# A nanobody against a bacterial TerB family protein

Target, a bacterial TerB family tellurite resistance protein: MNATDELMIRFYQHLGELFYAVAKADKVVRKEEERTLKAIISEEWLDLEDTEDEFHTDAAYQIESVFDALNDSDSEAEHWFEDFKLFKESHEQLFTPKVKELIMRTANSIASSFSGTNKSELDMLLRLELLLK

Starting nanobody, numbered sequentially along the chain: EVQLVESGGGQVETGGSLRLSCQASGSTDSIFFSAWFRQRPGKEREFVATITKSGDITTYGSSVKGRFTISRDNAKSTVYLQMNSLKPEDTAVYYCYADLLFGHSWGQGTQVTVSS

The predicted pose of the binder on its target:
Amino acid sequence: MNATDELMIRFYQHLGELFYAVAKADKVVRKEEERTLKAIISEEWLDLEDTEDEFHTDAAYQIESVFDALNDSDSEAEHWFEDFKLFKESHEQLFTPKVKELIMRTANSIASSFSGTNKSELDMLLRLELLLK
Amino acid sequence: EVQLVESGGGQVETGGSLRLSCQASGSTDSIFFSAWFRQRPGKEREFVATITKSGDITTYGSSVKGRFTISRDNAKSTVYLQMNSLKPEDTAVYYCYADLLFGHSWGQGTQVTVSS
Repeated sequence: MNATDELMIRFYQHLGELFYAVAKADKVVRKEEERTLKAIISEEWLDLEDTEDEFHTDAAYQIESVFDALNDSDSEAEHWFEDFKLFKESHEQLFTPKVKELIMRTANSIASSFSGTNKSELDMLLRLELLLK
Repeated sequence: EVQLVESGGGQVETGGSLRLSCQASGSTDSIFFSAWFRQRPGKEREFVATITKSGDITTYGSSVKGRFTISRDNAKSTVYLQMNSLKPEDTAVYYCYADLLFGHSWGQGTQVTVSS
């Protein structure tokens, strides 16, 4: 696996951190949020580009792998948002307008997959929008 | 766990050069990429440079591109920042950063002061 493939895998892994932070913003990750993320990965993220991991699986599944690992550990949301922010700030070239749009659509879908978006999720989405502006 | 220790900071005149070092210890094989950030007086922390584990990909912040060079020596678990053509605006605390699978590590920072 070359250096560019390794970077794309880290990109997807940091997206897993971000989407976990959105889902965990009110301290509870709901089954609906998990299902929504997994559906969006299969519908949109797999088509973004062709990188594969070492097992010849689409690298975009790393979003789900990291999300699940963080959810299993019951980790705090703020730490992972900050970790994503540092990655984005050091790799601006990966965050094209198309990628930013897909990130925002995914985050909004997660936040609204349960009846209405609560205040904690809205605050997280506003912070994300500002980060990606 | 990874611990990072910066060195090489100090005072230098405008137009001068400094070389910062960041030595990693602990589970250094778990580092995916390394970076330098800096915090100028009264400003938010900002990105300076990043380098992948292999050293094949480097990226620079716009204010330092062409003047600063990031490099690494994997045998010594050390990342370097060569800072040339220094300006007073480069005065800051410089922090080493390491990307890990689940999180990151920061050094304690090293002060760089560029006098006119």

All structures and binding outcomes here are computed from modelled interfaces rather than measured.

## CDR1 and CDR3 on the target's helices

Round 1 tries Phe32Ile/Asp99Val, and predicted binding is far weaker than for the starting design, which remains the incumbent. Originally, Phe32 in CDR1 lies against target Arg10, while Asp99 in CDR3 forms a salt bridge to that arginine and a hydrogen bond to target His14, despite sitting near the like-charged target Asp83. The variant cannot be placed reliably. Valine can make neither polar interaction, a plausible cause, though the aromatic ring goes at the same time.

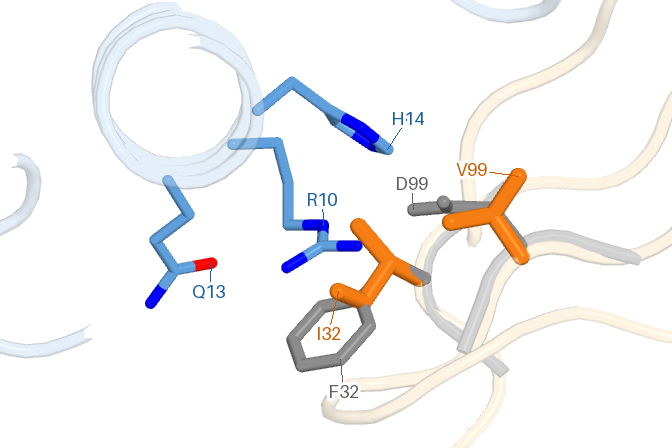
Phe32Ile/Asp99Val laid onto the earlier pose near target Arg10, Gln13 and His14, with old side chains gray, new ones orange and target residues blue. Each close-up shows one of several predicted models, with close polar atoms joined by dashes; the discussion ignores those that don't recur across predictions.

In round 2, Phe102Leu/Gly103Ala ranks lower and is dropped. Phe102 in CDR3 covers a hydrophobic patch of target Val66, Ala69, Leu70 and Trp80, whereas leucine reaches only Val66 and Leu70. Ala103 merely grazes the target, as glycine did, and binder His104 loses its packing on target Leu86. Poorer coverage of the patch is the likeliest explanation.

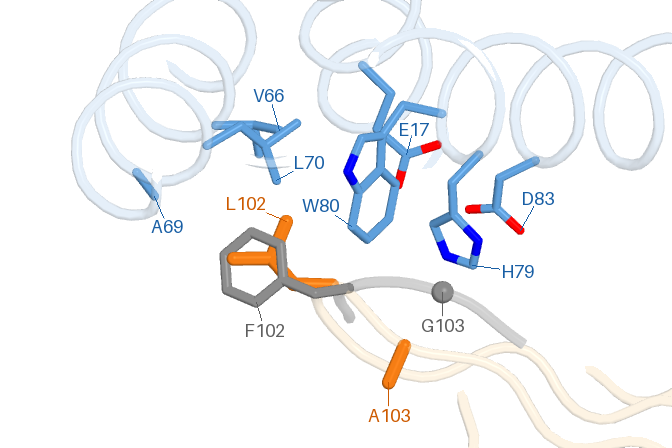
Phe102Leu/Gly103Ala beside target Val66, Ala69, Leu70, Trp80 and Asp83.

## CDR2 and the flanks of CDR3

Phe32Tyr/Thr50Asn, in round 3, is predicted to be tolerated, ranking about level with the incumbent, which stays. Tyrosine rests on target Arg10 just as phenylalanine does. In CDR2, Asn50 keeps threonine's contact with target His91 and adds hydrogen bonds to that residue and to the backbone of target Ser90. These bring no net gain, perhaps because polar groups must give up water to form them.

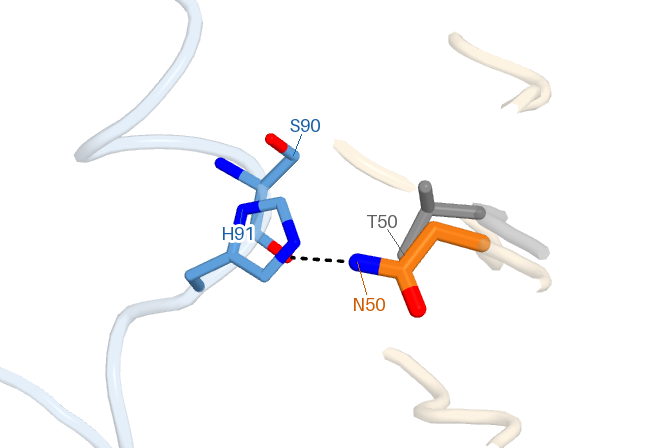
Thr50Asn with target Ser90 and His91.

With Thr59Asn/His104Asn in round 4, predicted binding is stronger, and this variant becomes the incumbent. Thr59 in CDR2 only brushes target Ser90 and Gln93, but asparagine hydrogen-bonds to Gln93. In CDR3, Asn104 retains histidine's hydrogen bond to target Asp83 while giving up its packing on Asp83 and Leu86. Compact amides seem to suit these polar partners, although their separate contributions are unknown.

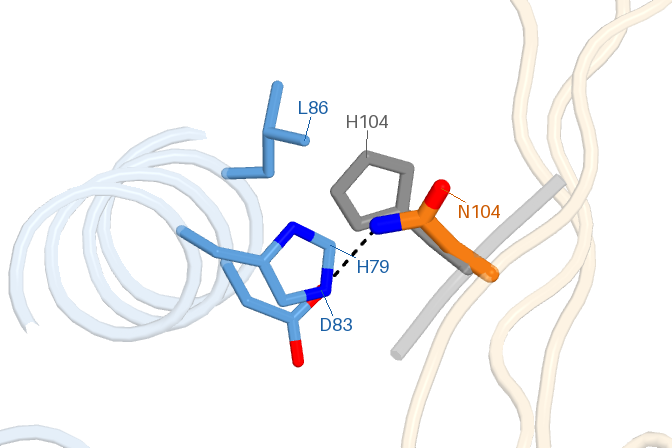
His104Asn with target His79, Asp83 and Leu86.

Round 5 brings Lys53Arg/Leu100Val, which ranks higher and is carried forward. Lys53 in CDR2 has no persistent partner, whereas arginine, with its longer reach and broad guanidinium group, forms a salt bridge to target Glu6. Nearby, binder Ile57 picks up target Thr4. In CDR3, Val100 only skims target Arg10, without the backbone hydrogen bond that Leu100 makes. The salt bridge is the obvious candidate for the gain, but valine may contribute too.

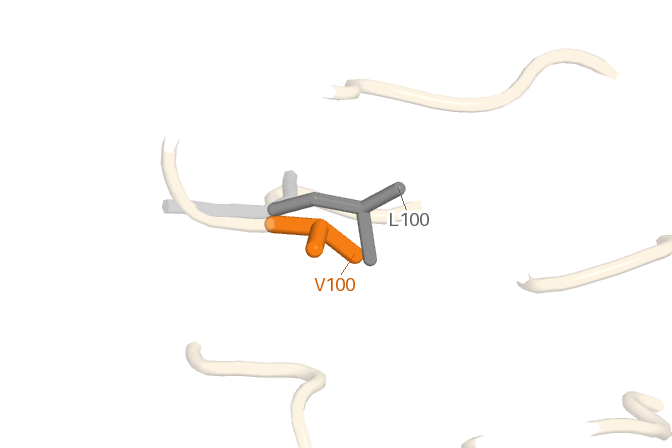
Leu100Val, with no target residue close enough to be drawn.

Round 6 restores two starting residues with Asn59Thr/Val100Leu, and predicted binding is weaker, so the incumbent stands. Leu100 recovers the backbone hydrogen bond to target Arg10, and this time Thr59 bonds to target Gln93 just as asparagine does. The contacts do not explain the decline. Since Arg53 is still present, however, at least one of Asn59 and Val100 appears to help.

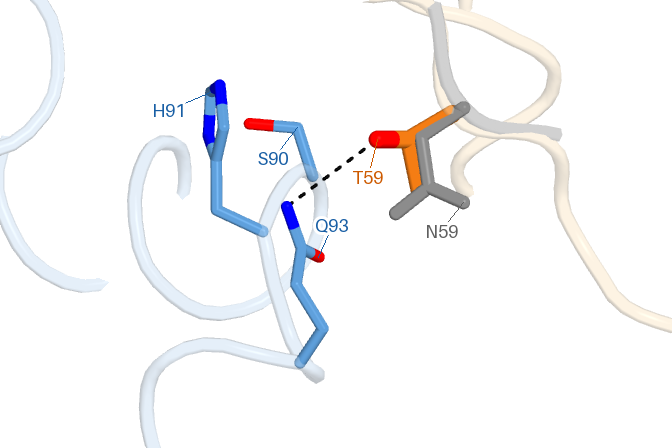
Asn59Thr with target Ser90, His91 and Gln93.

## Aromatic and aliphatic contacts

Ile57Val/Phe102Tyr is predicted to be damaging in round 7 and is not kept. Ile57 in CDR2 sits against target Ala3, Thr4 and Leu7, while the shorter valine makes only glancing contact with Ala3 and Leu7. Tyr102 holds on to target Val66, Ala69 and Leu70 but loses Trp80. Either loss of packing could be responsible, and a hydroxyl may be awkward on so nonpolar a patch.

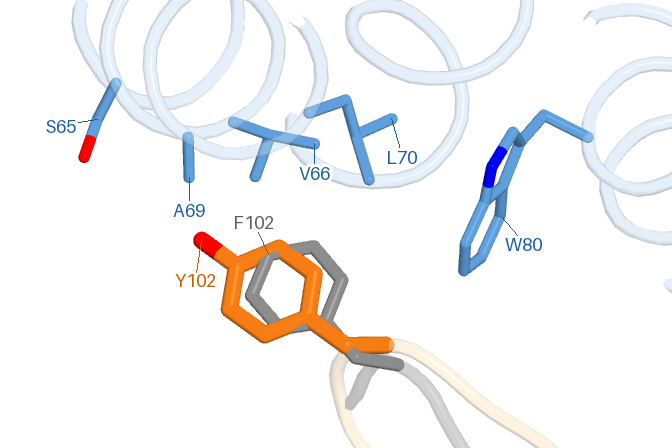
Phe102Tyr among target Ser65, Val66, Ala69, Leu70 and Trp80.

Round 8 tests Phe33Tyr/Asp99Asn, which ranks far lower and is discarded. In the incumbent, Phe33 in CDR1 nestles against target Phe87 and His91, and Asp99 engages target Arg10 and His14. The variant has no dependable docking position. Asparagine keeps aspartate's shape but lacks the charge for a salt bridge, which together with round 1 suggests that the charge matters. The added hydroxyl at binder position 33 could equally be at fault.

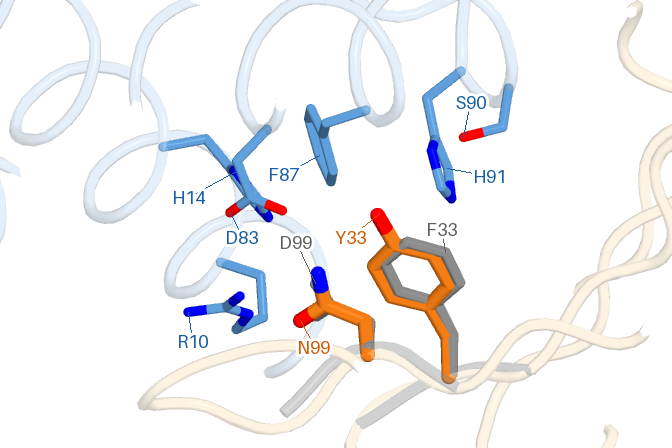
Phe33Tyr/Asp99Asn laid onto the earlier pose, near target Arg10, His14, Asp83, Phe87 and His91.

In round 9, Ser34Thr/Tyr97Asn is predicted to be advantageous and takes over as the incumbent. Neither serine nor threonine at CDR1 position 34 makes lasting contact with the target. In CDR3, Tyr97 leans on target Leu86, which asparagine scarcely reaches. Elsewhere, binder Val100 gains a backbone hydrogen bond to target Arg10, and binder Ile57 lets go of target Thr4. The mutated residues' own contacts do not account for the improvement, so a small resettling of the loops is one possibility.

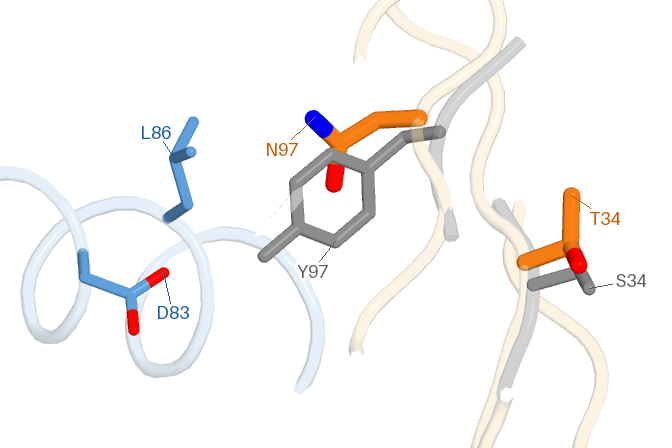
Tyr97Asn and Ser34Thr with target Asp83 and Leu86.

Predicted binding is weaker for round 10's Phe32Tyr/Asn104Ser, leaving the incumbent in place. Tyr32 again preserves the contact with target Arg10. Ser104 lacks asparagine's hydrogen bond to target Asp83 and lies only loosely against Asp83 and Leu86, while binder Thr50 slips off target Ser90. Because Tyr32 was part of a tolerated pair in round 3, suspicion falls on serine, which may be too short.

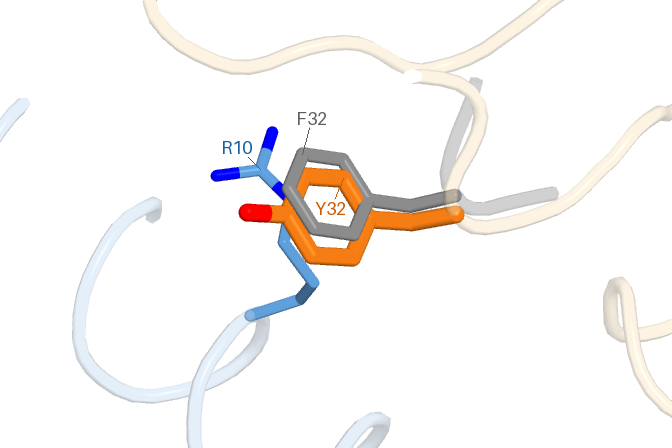
Phe32Tyr against target Arg10.

Phe33His/Ile57Tyr ranks far lower in round 11 and is set aside. His33 still meets target Phe87 and His91. Tyr57 keeps isoleucine's contact with target Leu7, loses Ala3 and adds a hydrogen bond to target Gln93. These modest differences hardly explain so large a drop. Histidine may be too polar a replacement for phenylalanine, or tyrosine too bulky for isoleucine's place.

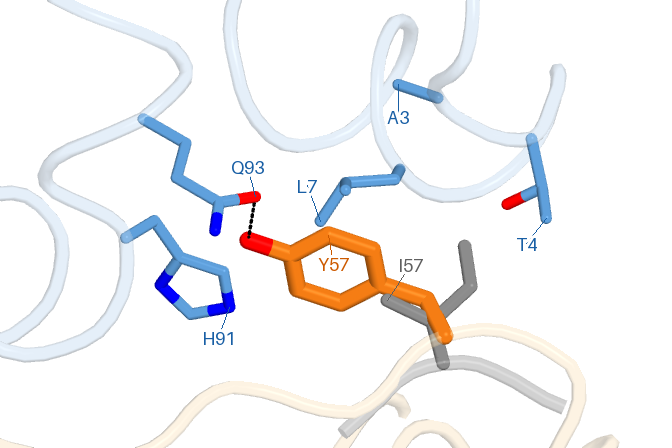
Ile57Tyr with target Ala3, Thr4, Leu7, His91 and Gln93.

## The surface from target Asp83 to Gln93

Round 12 applies Asn59Thr/Asn104His, the reverse of round 4, and predicted binding is weaker, so both asparagines stay. The hydrogen bonds to target Gln93 and Asp83 survive, His104 adds packing on target Asp83 and Leu86, and binder Ile57 regains target Thr4. The result agrees with round 4, but the contacts offer no reason for it: more contact need not mean a higher ranking.

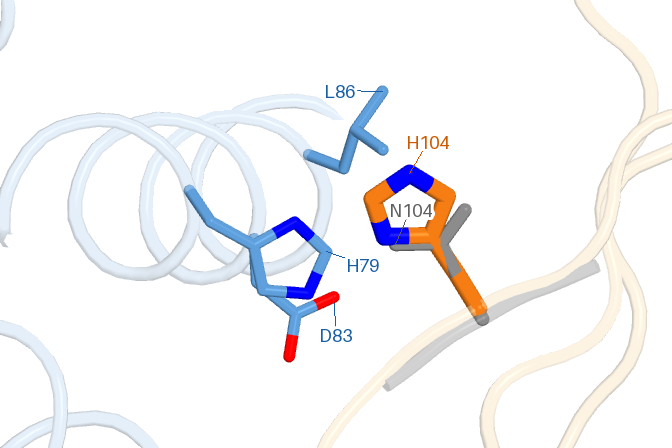
Asn104His with target His79, Asp83 and Leu86.

In round 13, Thr50Ala/Phe102His is predicted to be severely damaging, and the incumbent is retained. The variant yields no trustworthy pose. Alanine trims the threonine that rests on target Ser90, and histidine puts a smaller, polar ring where phenylalanine covers target Val66, Ala69, Leu70 and Trp80. The second change fits the pattern of rounds 2 and 7, although Ala50 may share the blame.

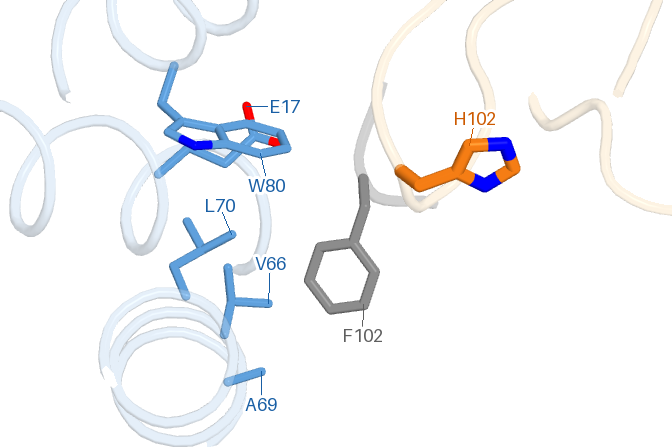
Phe102His laid onto the earlier pose, near target Glu17, Val66, Ala69, Leu70 and Trp80.

Gly103His/Asn104Tyr, in round 14, gives far weaker predicted binding and is not adopted. Gly103 lies lightly against target Glu17, Trp80 and Asp83, and histidine grazes only Trp80. Tyr104 presses on Asp83 without asparagine's hydrogen bond. Binder Val100 also loses its backbone bond to target Arg10, and moving framework Arg45 away from the like-charged target Lys85 does not compensate. Two large rings probably distort this stretch of CDR3.

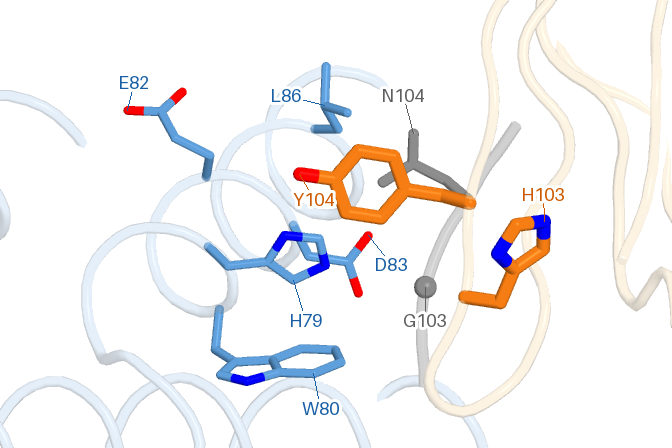
Asn104Tyr and Gly103His with target His79, Trp80, Glu82, Asp83 and Leu86.

Round 15 introduces Phe33Leu/Asn59Lys, which ranks far lower, and the incumbent holds. The modelling finds no convincing placement. Leucine removes the ring that meets target Phe87 and His91, while lysine puts a long, charged chain where asparagine bonds to target Gln93. Either could unsettle the interface, though every pair that replaces Phe33 shows a large drop.

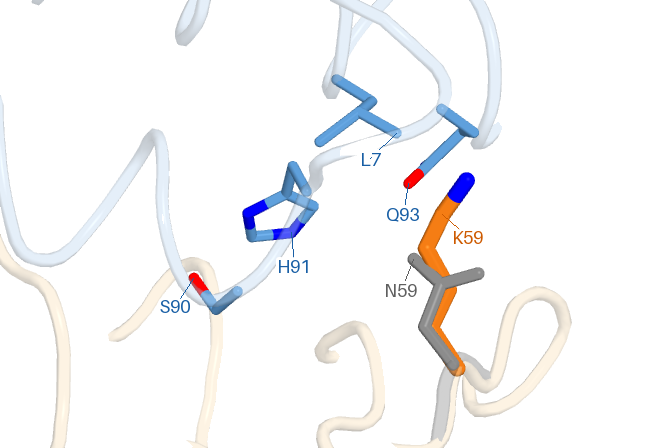
Asn59Lys laid onto the earlier pose, near target Leu7, Ser90, His91 and Gln93.

## The resulting complex

The best design is the round 9 incumbent, carrying Ser34Thr/Lys53Arg/Thr59Asn/Tyr97Asn/Leu100Val/His104Asn. Its predicted binding is far stronger than the starting design's, and its interface is modelled with confidence.

Final nanobody: EVQLVESGGGQVETGGSLRLSCQASGSTDSIFFTAWFRQRPGKEREFVATITRSGDITNYGSSVKGRFTISRDNAKSTVYLQMNSLKPEDTAVYYCNADVLFGNSWGQGTQVTVSS

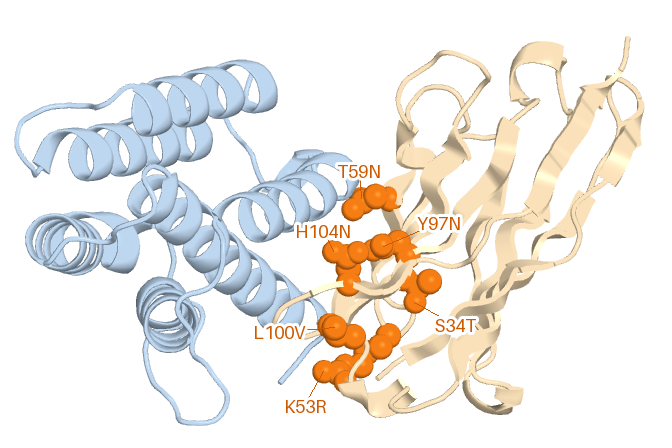
The whole final complex, with the target pale blue, the binder pale orange and side chains that differ from the start as orange spheres.

## What this target wants from a binder

Mutations always come in pairs here, so preferences at single positions are inferences. The predictions favor phenylalanine at binder position 102, covering target Val66, Ala69, Leu70 and Trp80, and at position 33, against target Phe87 and His91. They also favor a negative charge at binder position 99, facing target Arg10 and His14, with an aromatic ring at position 32 over that arginine.

Around this core, the higher-ranking binders use Arg53 for target Glu6, Ile57 for target Ala3 and Leu7, Asn59 for target Gln93 and Asn104 for target Asp83. Binder Thr34, Asn97 and Val100 belong to advantageous pairs, though their side-chain roles are unclear. Framework Phe37 and Trp106 rest on target Leu86, Phe47 meets target Glu89 and Ser90, and Arg45 forms a salt bridge to Glu89, all untested by mutation.

The predictions argue against neutralizing binder Asp99, replacing Phe33 or Phe102 even with close relatives, shortening or enlarging Ile57, and loading positions 103 and 104 with bulky rings. An extra hydrogen bond or packing contact is not, by itself, a reason to expect stronger binding.